Mutating a minibinder against a salmonid S100-B-like protein

The target is Protein S100-B-like isoform X2, from Salmoninae.

Target sequence: MTDLESSLATIMEVFHRYAEKEGDKHKLKKSELKDLINEELPALTGQVKDQATMDSLMESLDTDGDSELDFQEFMTFVTMKSCDVYP

Starting binder sequence: SSKILMKRIRRLIDEIEKQFKEIKKLVKKVVDGDIDKDKRRFFRDFVGAQIDVHEIQIPKLKNMPKSKERNDLIKRSKKLIKKFKKLKKKLN

The predicted pose of the binder on its target:
């Protein structure tokens, strides 16, 4: 298993674990995304505590307006944010 | 500033170009192998995300002052989009 393959498997597993807590196991609700970011990606985003920041983030990522993120939308966010954060 | 944003976009494009050969190998494994339906969907969505990232960045680059580097990054982004769309079709 390559480093890239291992990394992708880990990201998929983390996404699934948070998405399956409630509702559609293939999509993240706003609350699940907040938990995932704060618990698993603190270096990427810092802690997200205020509701207005979460509302803005979710609105910018949610392309179909259902207030949930699929894996593609989540990966787009992670990829873009990693560009901003990591040297 | 536009210089900081351009530098960040350049590094993202550099990294994705560097990883493209391995990404292509992973897609081939998924297409040829006994990967279950859920894992195939996640790989398809991962490839789709790469397309989305570059489609989002092109307008940002076009809003910058014209320069050789800006034009190069737009060209490279469009090339990556074409490459990833081809890969995504294999995962349908």

Every structure and binding outcome described here is a computed prediction, not a measurement.

Problem. Round 1 applies Phe46Tyr/Val53Asp to the starting design, our first template. On binder helix 2, Phe46 rests against the target's Leu8 and Met75, and Val53 against its Thr76, Thr79 and Met80. What happens?

Solution. Predicted binding is far weaker, and the binder cannot be placed reliably. Both mutations bring polar groups to largely greasy surfaces, where shedding water is probably costly. Either could be responsible.

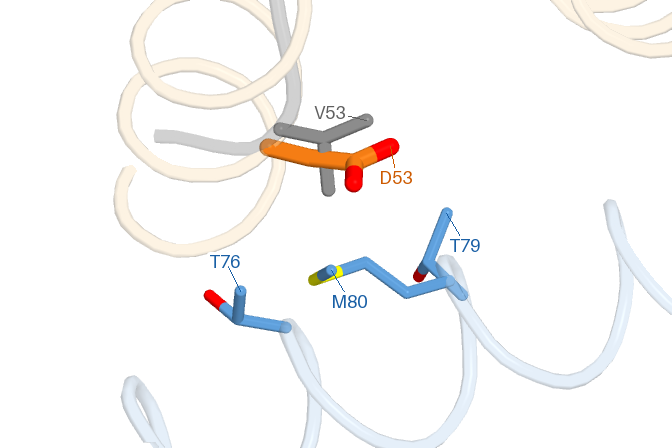
Val53Asp beside the target's Thr76, Thr79 and Met80, with the old side chain gray, the new one orange and target residues blue. Here and below, any dashes link polar atoms that lie close in one sampled model; a bond that most other predictions lack is treated as absent in the text.

Problem. Round 2 makes Asp45Thr/Lys88Ile. Asp45, on binder helix 2, lies against the target's Phe71 and Gln72, while Lys88, on helix 3, only grazes Gln72. How does the design respond?

Solution. Predicted binding is sharply reduced, with no dependable complex. Threonine branches close to the backbone and may fit poorly at 45, though Lys88Ile could also contribute.

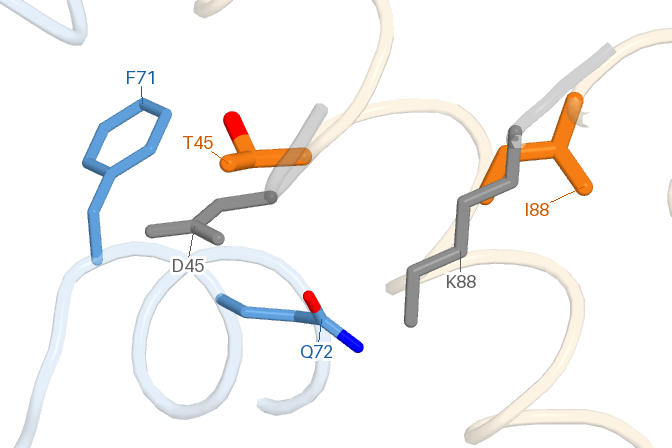
Asp45Thr/Lys88Ile with the target's Phe71 and Gln72.

Problem. Round 3 tries Arg11Met/Leu12Ile/Gln57Asp. On binder helix 1, Arg11 hydrogen-bonds to the backbone of the target's Tyr86 and touches its Pro87, and Leu12 meets its Cys83. Gln57, on helix 2, brushes the target's Met80. What do you expect?

Solution. Predicted binding is weaker. Met11 keeps Pro87 but cannot make the hydrogen bond, while Ile12 and Asp57 retain their predecessors' contacts. The lost bond may matter, even though binder Arg8 gains a salt bridge to the target's Asp84.

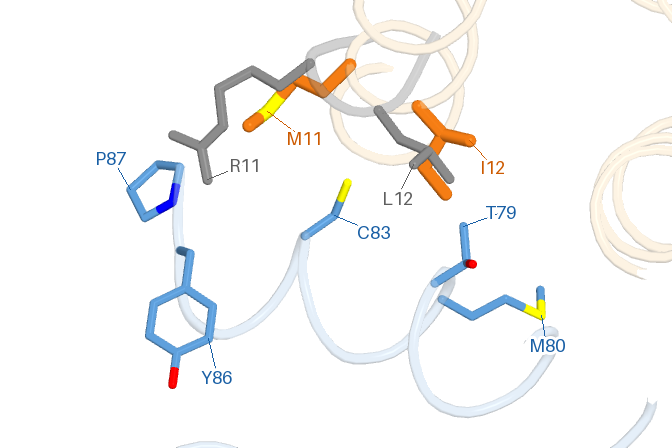
Arg11Met/Leu12Ile near the target's Cys83, Tyr86 and Pro87.

Problem. Round 4 brings Phe42Tyr/Phe43His to binder helix 2. Phe42 sits against the target's Met12, Phe15 and Phe71, and Phe43 against Met12. Which way does the prediction move?

Solution. Predicted binding is improved, and this becomes the template. Tyr42 keeps the hydrophobic contacts and adds a hydrogen bond to the target's His16, while His43 still meets Met12. That bond is a plausible cause, although the mutations are not separated. The gain comes despite binder Arg11 losing the target's Pro87 and binder Glu22 loosening from the target's Thr2 and Leu4.

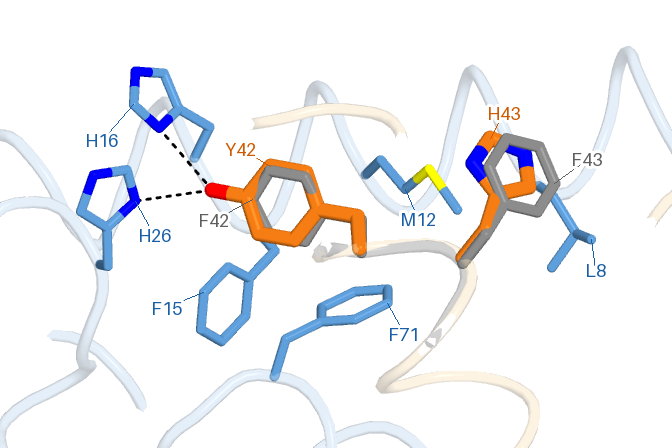
Phe42Tyr/Phe43His with the target's Met12, Phe15, His16 and Phe71.

Problem. Round 5 tests His43Val/Ala49Asn on binder helix 2. His43 touches the target's Met12, and Ala49 nestles among its Gln72, Met75 and Thr76. What follows?

Solution. Much weaker binding is predicted, and no trustworthy pose emerges. Alanine's methyl group probably fills a tight space that asparagine would crowd, but losing the ring at 43 may also hurt.

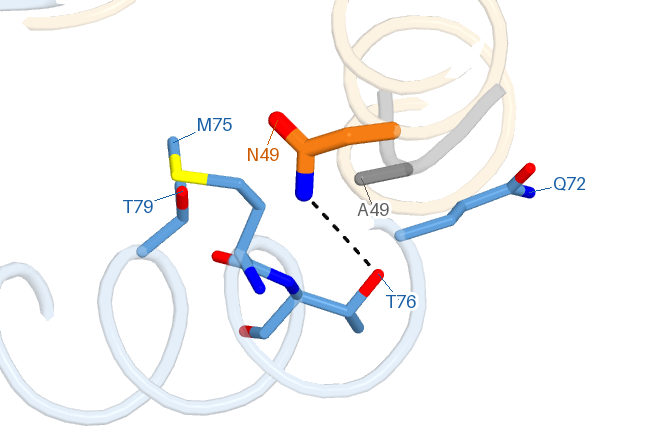
Ala49Asn among the target's Gln72, Met75, Thr76 and Thr79.

Problem. Round 6 combines Phe46Tyr/Ala49Leu. Binder Phe46 contacts the target's Leu8 and Met75, and Ala49, a helical turn away, contacts its Gln72, Met75 and Thr76. How does this pair fare?

Solution. Predicted binding is greatly reduced, leaving the binder's position uncertain. Leucine suits a methionine neighbour chemically, but may simply be too large here. Tyr46, already part of one steep loss, is equally suspect.

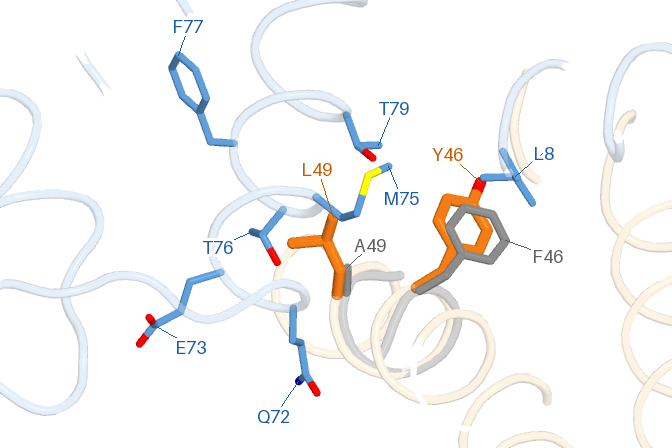
Ala49Leu/Phe46Tyr laid onto the template's pose, near the target's Leu8, Gln72, Met75 and Thr76.

Problem. Round 7 makes Glu22Arg/Ala49Ser. Glu22, on binder helix 1, now only skims the target's Leu4, and Ala49 faces its Gln72, Met75 and Thr76. What is the effect?

Solution. Predicted binding is essentially unchanged, so the template stays. Arg22 remains peripheral, Ser49 keeps alanine's contacts, and binder Gln50 gains a hydrogen bond to the target's Thr79. Serine's acceptance suggests that size matters more than polarity at 49.

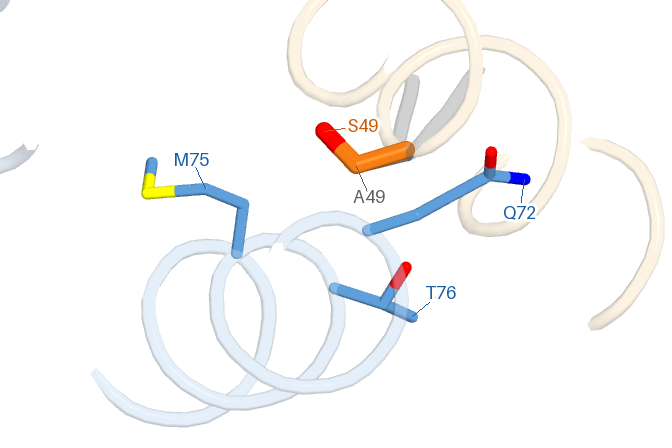
Ala49Ser with the target's Gln72, Met75 and Thr76.

Problem. Round 8 introduces Lys29Glu/Asp38Tyr/Tyr42Arg. Lys29, on binder helix 1, forms a salt bridge with the target's Glu5. On helix 2, Asp38 grazes the target's His26, and Tyr42 meets its Met12, Phe15, His16 and Phe71. What would you guess?

Solution. Predicted binding is far weaker, without a credible docked structure. Glu29 would face a like charge, and Arg42 would bring a charge to a hydrophobic patch. Either could do harm, and the share of Tyr38 is unknown.

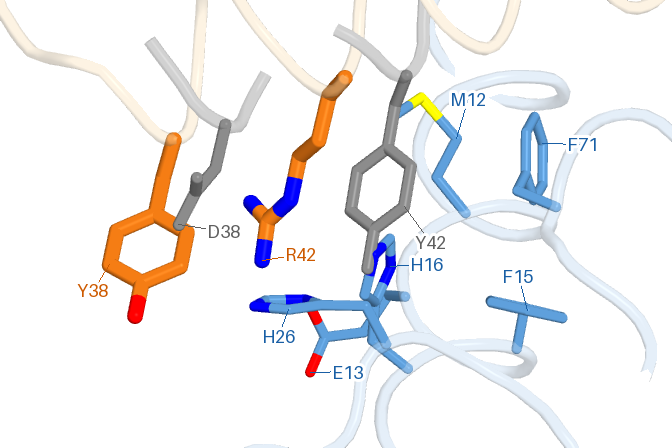
Tyr42Arg/Asp38Tyr near the target's Met12, Phe15, His16, His26 and Phe71.

Problem. Round 9 applies Asp45Gln/Gln57His to binder helix 2. Asp45 adjoins the target's Phe71 and Gln72, and Gln57 lightly touches its Met80. How does the prediction respond?

Solution. Predicted binding is stronger, and both mutations are carried forward. The new residues make much the same contacts as the old, but binder Asp38 and Arg41 now hydrogen-bond to the target's His26. Removing a negative charge near the target's Asp70 may help the helix settle, though the contacts do not establish this.

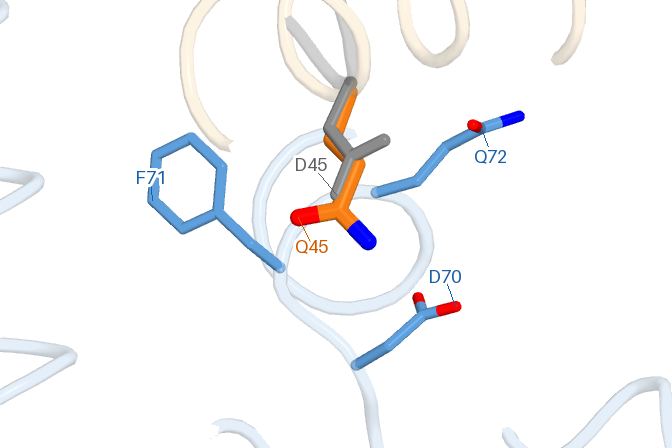
Asp45Gln beside the target's Asp70, Phe71 and Gln72.

Problem. Round 10 tries Tyr42His/Gln45Tyr. Binder Tyr42 lies among the target's Met12, Phe15, His26 and Phe71 and hydrogen-bonds to its His16. Binder Gln45 contacts Phe71 and Gln72. What results?

Solution. Predicted binding is heavily reduced, and the complex is no longer well defined. Histidine is smaller and more polar than tyrosine, so a ring alone may not suffice at 42. Tyrosine could also be too bulky at 45.

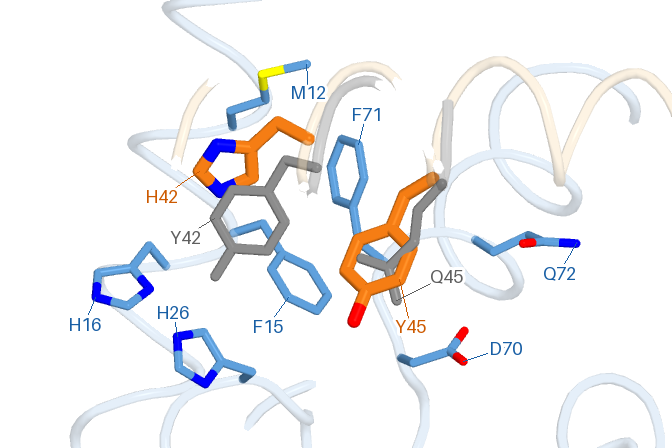
Tyr42His/Gln45Tyr laid onto the template's pose, near the target's Met12, His16, Phe71 and Gln72.

Problem. Round 11 makes Lys7Arg/Arg11Trp/Ala49Ser. In this template, Lys7 and Arg11 on binder helix 1 have no lasting target contact, while Ala49 meets the target's Gln72, Met75 and Thr76. What happens?

Solution. Predicted binding is about the same, and nothing is kept. Trp11 reaches the target's Cys83, Tyr86 and Pro87, Arg7 stays unengaged, and Ser49 again fits. Binder Arg8 gains a salt bridge to the target's Asp84, but binder Leu12 shifts from Cys83 to Thr79 and Ile56 leaves Met80. Gains and losses may cancel.

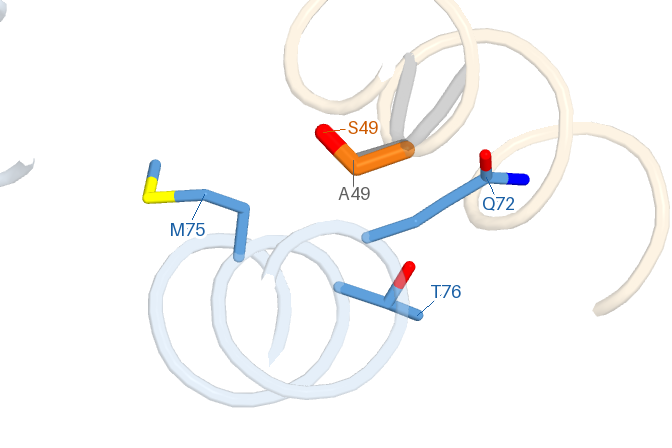
Ala49Ser among the target's Gln72, Met75 and Thr76.

Problem. Round 12 tests Arg41Leu/Tyr42Leu on binder helix 2. Arg41 hydrogen-bonds to the target's His26, and Tyr42 spans its Met12, Phe15, His16, His26 and Phe71. What do two leucines do?

Solution. Predicted binding is reduced. Leu41 makes no lasting contact, Leu42 keeps only Met12 and Phe71, and the hydrogen bonds to both target histidines disappear, including that from binder Asp38. Leucine's hydrophobicity probably preserves part of the fit, without tyrosine's reach.

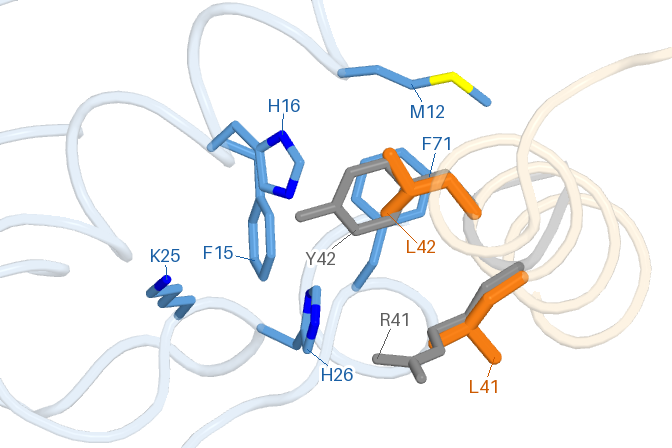
Tyr42Leu/Arg41Leu with the target's Met12, Phe15, His16, His26 and Phe71.

Problem. Round 13 combines Lys7Arg/Arg11Trp/Gln50Met. Binder Lys7 and Arg11 have no settled partner on the target, and Gln50, on helix 2, brushes its Thr79. What do you expect?

Solution. Predicted binding is improved, giving a new template. Arg7 hydrogen-bonds to the backbone of the target's Pro87, Trp11 rests against its Cys83 and Tyr86, and binder Arg8 gains contact with Cys83 and a hydrogen bond to the Tyr86 backbone. A firmer hold on the target's tail is the likely benefit. Yet round 11 has the same helix 1 mutations without a gain, and Met50 still only brushes Thr79, so the contacts do not explain why this combination differs.

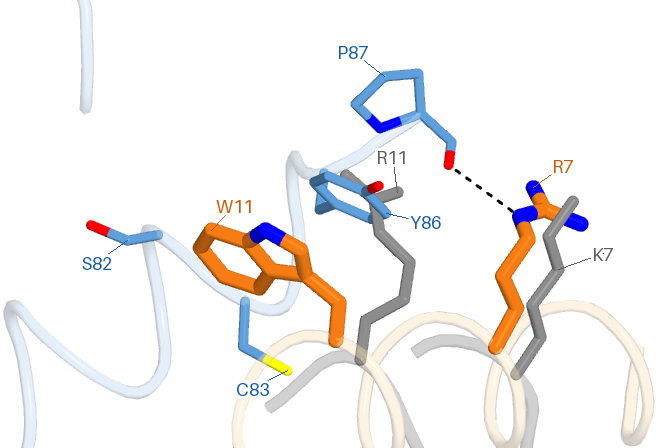
Arg11Trp/Lys7Arg with the target's Ser82, Cys83, Tyr86 and Pro87.

Problem. Round 14 brings Ile9Met/Asp38Pro/Phe46Met. Ile9, on binder helix 1, grazes the target's Cys83. On helix 2, Asp38 hydrogen-bonds to the target's His26, and Phe46 contacts its Leu8 and Met75. How does the design fare?

Solution. Predicted binding is much weaker. Met9 and Pro38 make no lasting contacts, Met46 keeps Leu8 but loses Met75, and binder Arg7 and Arg8 lose their bonds to the target's Pro87 and Tyr86. Methionine may fill the space less well than a flat ring, and proline may disturb the helix.

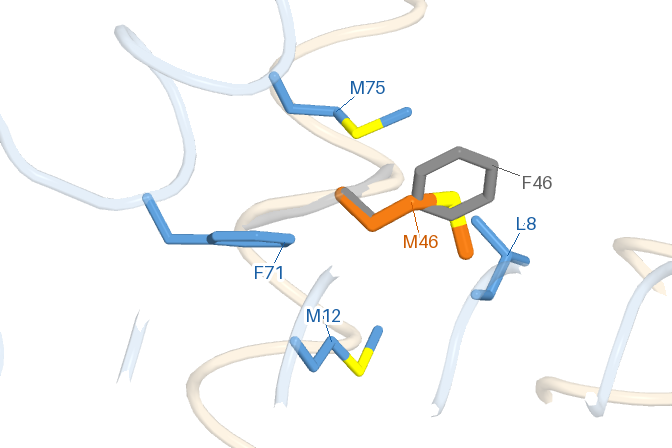
Phe46Met near the target's Leu8, Met12, Phe71 and Met75.

Problem. Round 15 makes Arg7Lys/Val53Ile. Binder Arg7 bonds to the backbone of the target's Pro87, and Val53 sits against its Thr76, Thr79 and Met80. Which way does the prediction go?

Solution. Weaker binding is predicted. Lys7 loses the bond, and binder Arg8 lets go of the target's Tyr86. Ile53 keeps valine's contacts, but neighbouring Asp52 leaves the target's Thr76. Arginine may grip the tail better than lysine, or isoleucine's extra carbon may nudge the helix away.

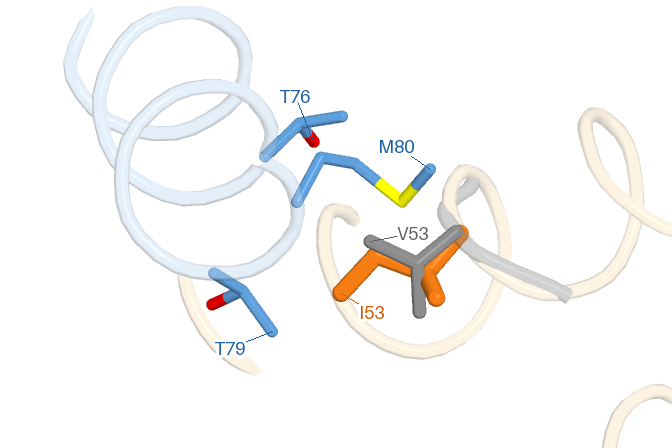
Val53Ile against the target's Thr76, Thr79 and Met80.

Problem. Round 16 tries Tyr42Asn/Ala49Val. Binder Tyr42 covers the target's Met12, Phe15 and Phe71 and reaches its His16 and His26. Binder Ala49 faces the target's Gln72, Met75 and Thr76. What follows?

Solution. Predicted binding is drastically reduced, and the docking is unreliable. Asparagine probably leaves the hydrophobic patch uncovered, while valine may overfill the space that accepts alanine and serine.

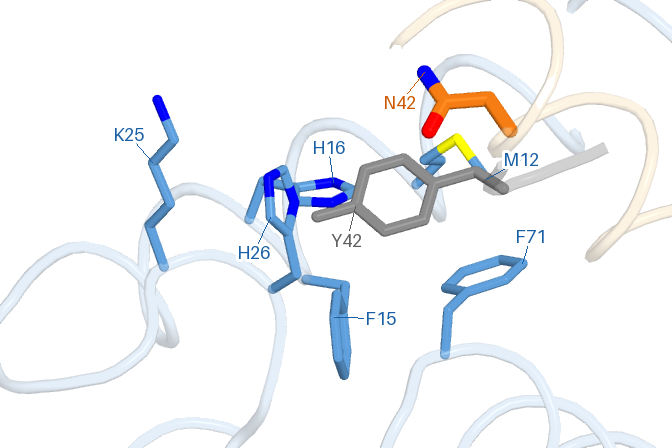
Tyr42Asn with the target's Met12, Phe15, His16, His26 and Phe71.

Problem. Round 17 applies Tyr42Lys/Lys88Arg. Binder Tyr42 bonds to the target's His16 from the patch around its Phe15, and Lys88, on helix 3, skims the target's Gln72. What is the effect?

Solution. Predicted binding is far weaker, with no convincing placement. Since Lys88Arg is conservative and peripheral, the likelier cause is trading the ring at 42 for a charged chain, as in round 8.

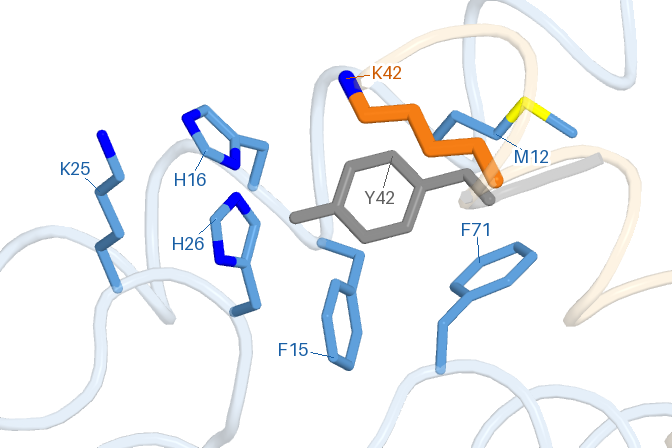
Tyr42Lys laid onto the template's pose, near the target's Met12, Phe15, His16 and Phe71.

Problem. Round 18 tests Gln45Ile/Phe46Tyr. Binder Gln45 touches the target's Phe71 and Gln72, and Phe46 its Leu8 and Met75. What would you guess?

Solution. Predicted binding is steeply reduced, and no clear pose forms. Every variant with Tyr46 fares this way, suggesting that its hydroxyl lacks room or a partner, although it is never tested alone. Isoleucine also repeats the branching of Thr45 in round 2.

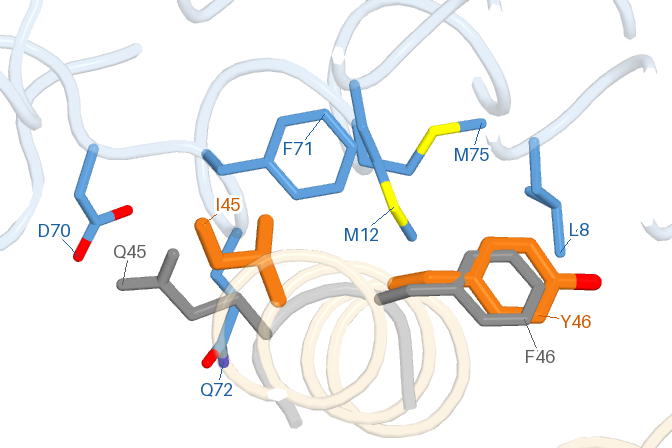
Phe46Tyr/Gln45Ile laid onto the template's pose, near the target's Leu8, Phe71, Gln72 and Met75.

Problem. Round 19 makes Arg8Ala/Val53Met. Arg8, on binder helix 1, lies along the target's Cys83 and hydrogen-bonds to the backbone of its Asp84 and Tyr86. Binder Val53 meets the target's Thr76, Thr79 and Met80. What happens?

Solution. Predicted binding is much weaker. Ala8 merely grazes Cys83, and binder Arg7 loses the target's Pro87. Met53 keeps Thr79 and Met80, but both it and binder Asp52 lose Thr76. Releasing the tail and lengthening residue 53 probably both cost something.

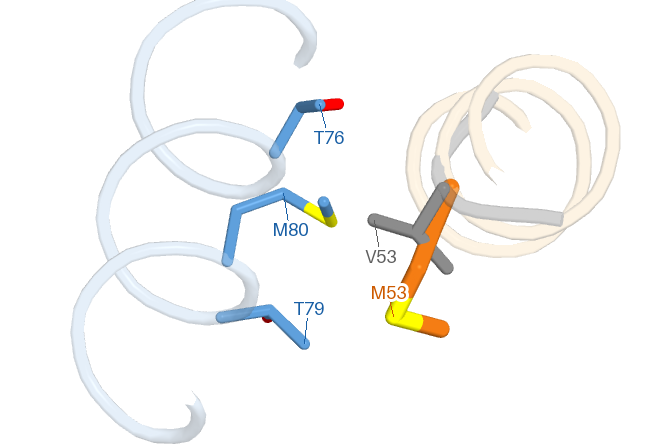
Val53Met beside the target's Thr76, Thr79 and Met80.

The best design is the template from round 13, carrying Lys7Arg/Arg11Trp/Phe42Tyr/Phe43His/Asp45Gln/Gln50Met/Gln57His. Its predicted binding is far stronger than the starting design's, and its interface is modelled with confidence.

Final binder sequence: SSKILMRRIRWLIDEIEKQFKEIKKLVKKVVDGDIDKDKRRYHRQFVGAMIDVHEIHIPKLKNMPKSKERNDLIKRSKKLIKKFKKLKKKLN

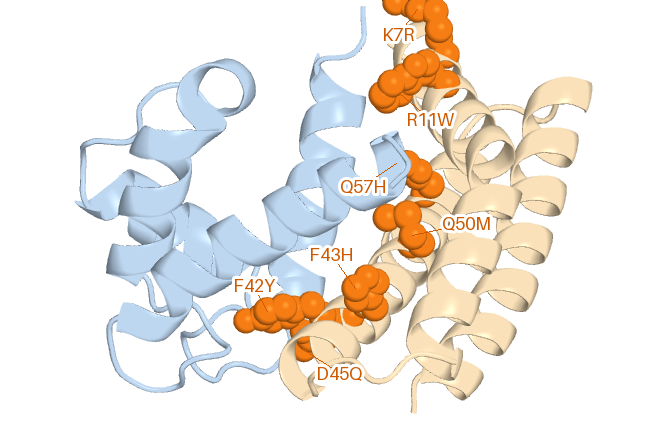
The whole final complex, with the target pale blue, the binder pale orange and side chains that differ from the start as orange spheres.

What does this target want? With the caution that mutations always come in groups, the predictions favor a closely fitted binder helix 2. Position 42 suits a large, mostly hydrophobic ring, preferably tyrosine, covering the target's Met12, Phe15 and Phe71 and bonding to its His16. Position 46 suits phenylalanine against the target's Leu8 and Met75. Position 49 suits something tiny, alanine or serine, and 53 a compact valine against the target's Thr76, Thr79 and Met80.

Around this core, the predictions favor glutamine at binder position 45, Asp38 and Arg41 beside the target's His26, and Lys29 opposite its Glu5. On helix 1, Arg7 and Arg8 bond to the backbone of the target's tail while Trp11 rests against it.

They disfavor smaller or charged residues at 42, tyrosine or methionine at 46, anything larger than serine at 49, threonine, isoleucine or tyrosine at 45, charge or extra bulk at 53, and removing the arginines that hold the tail.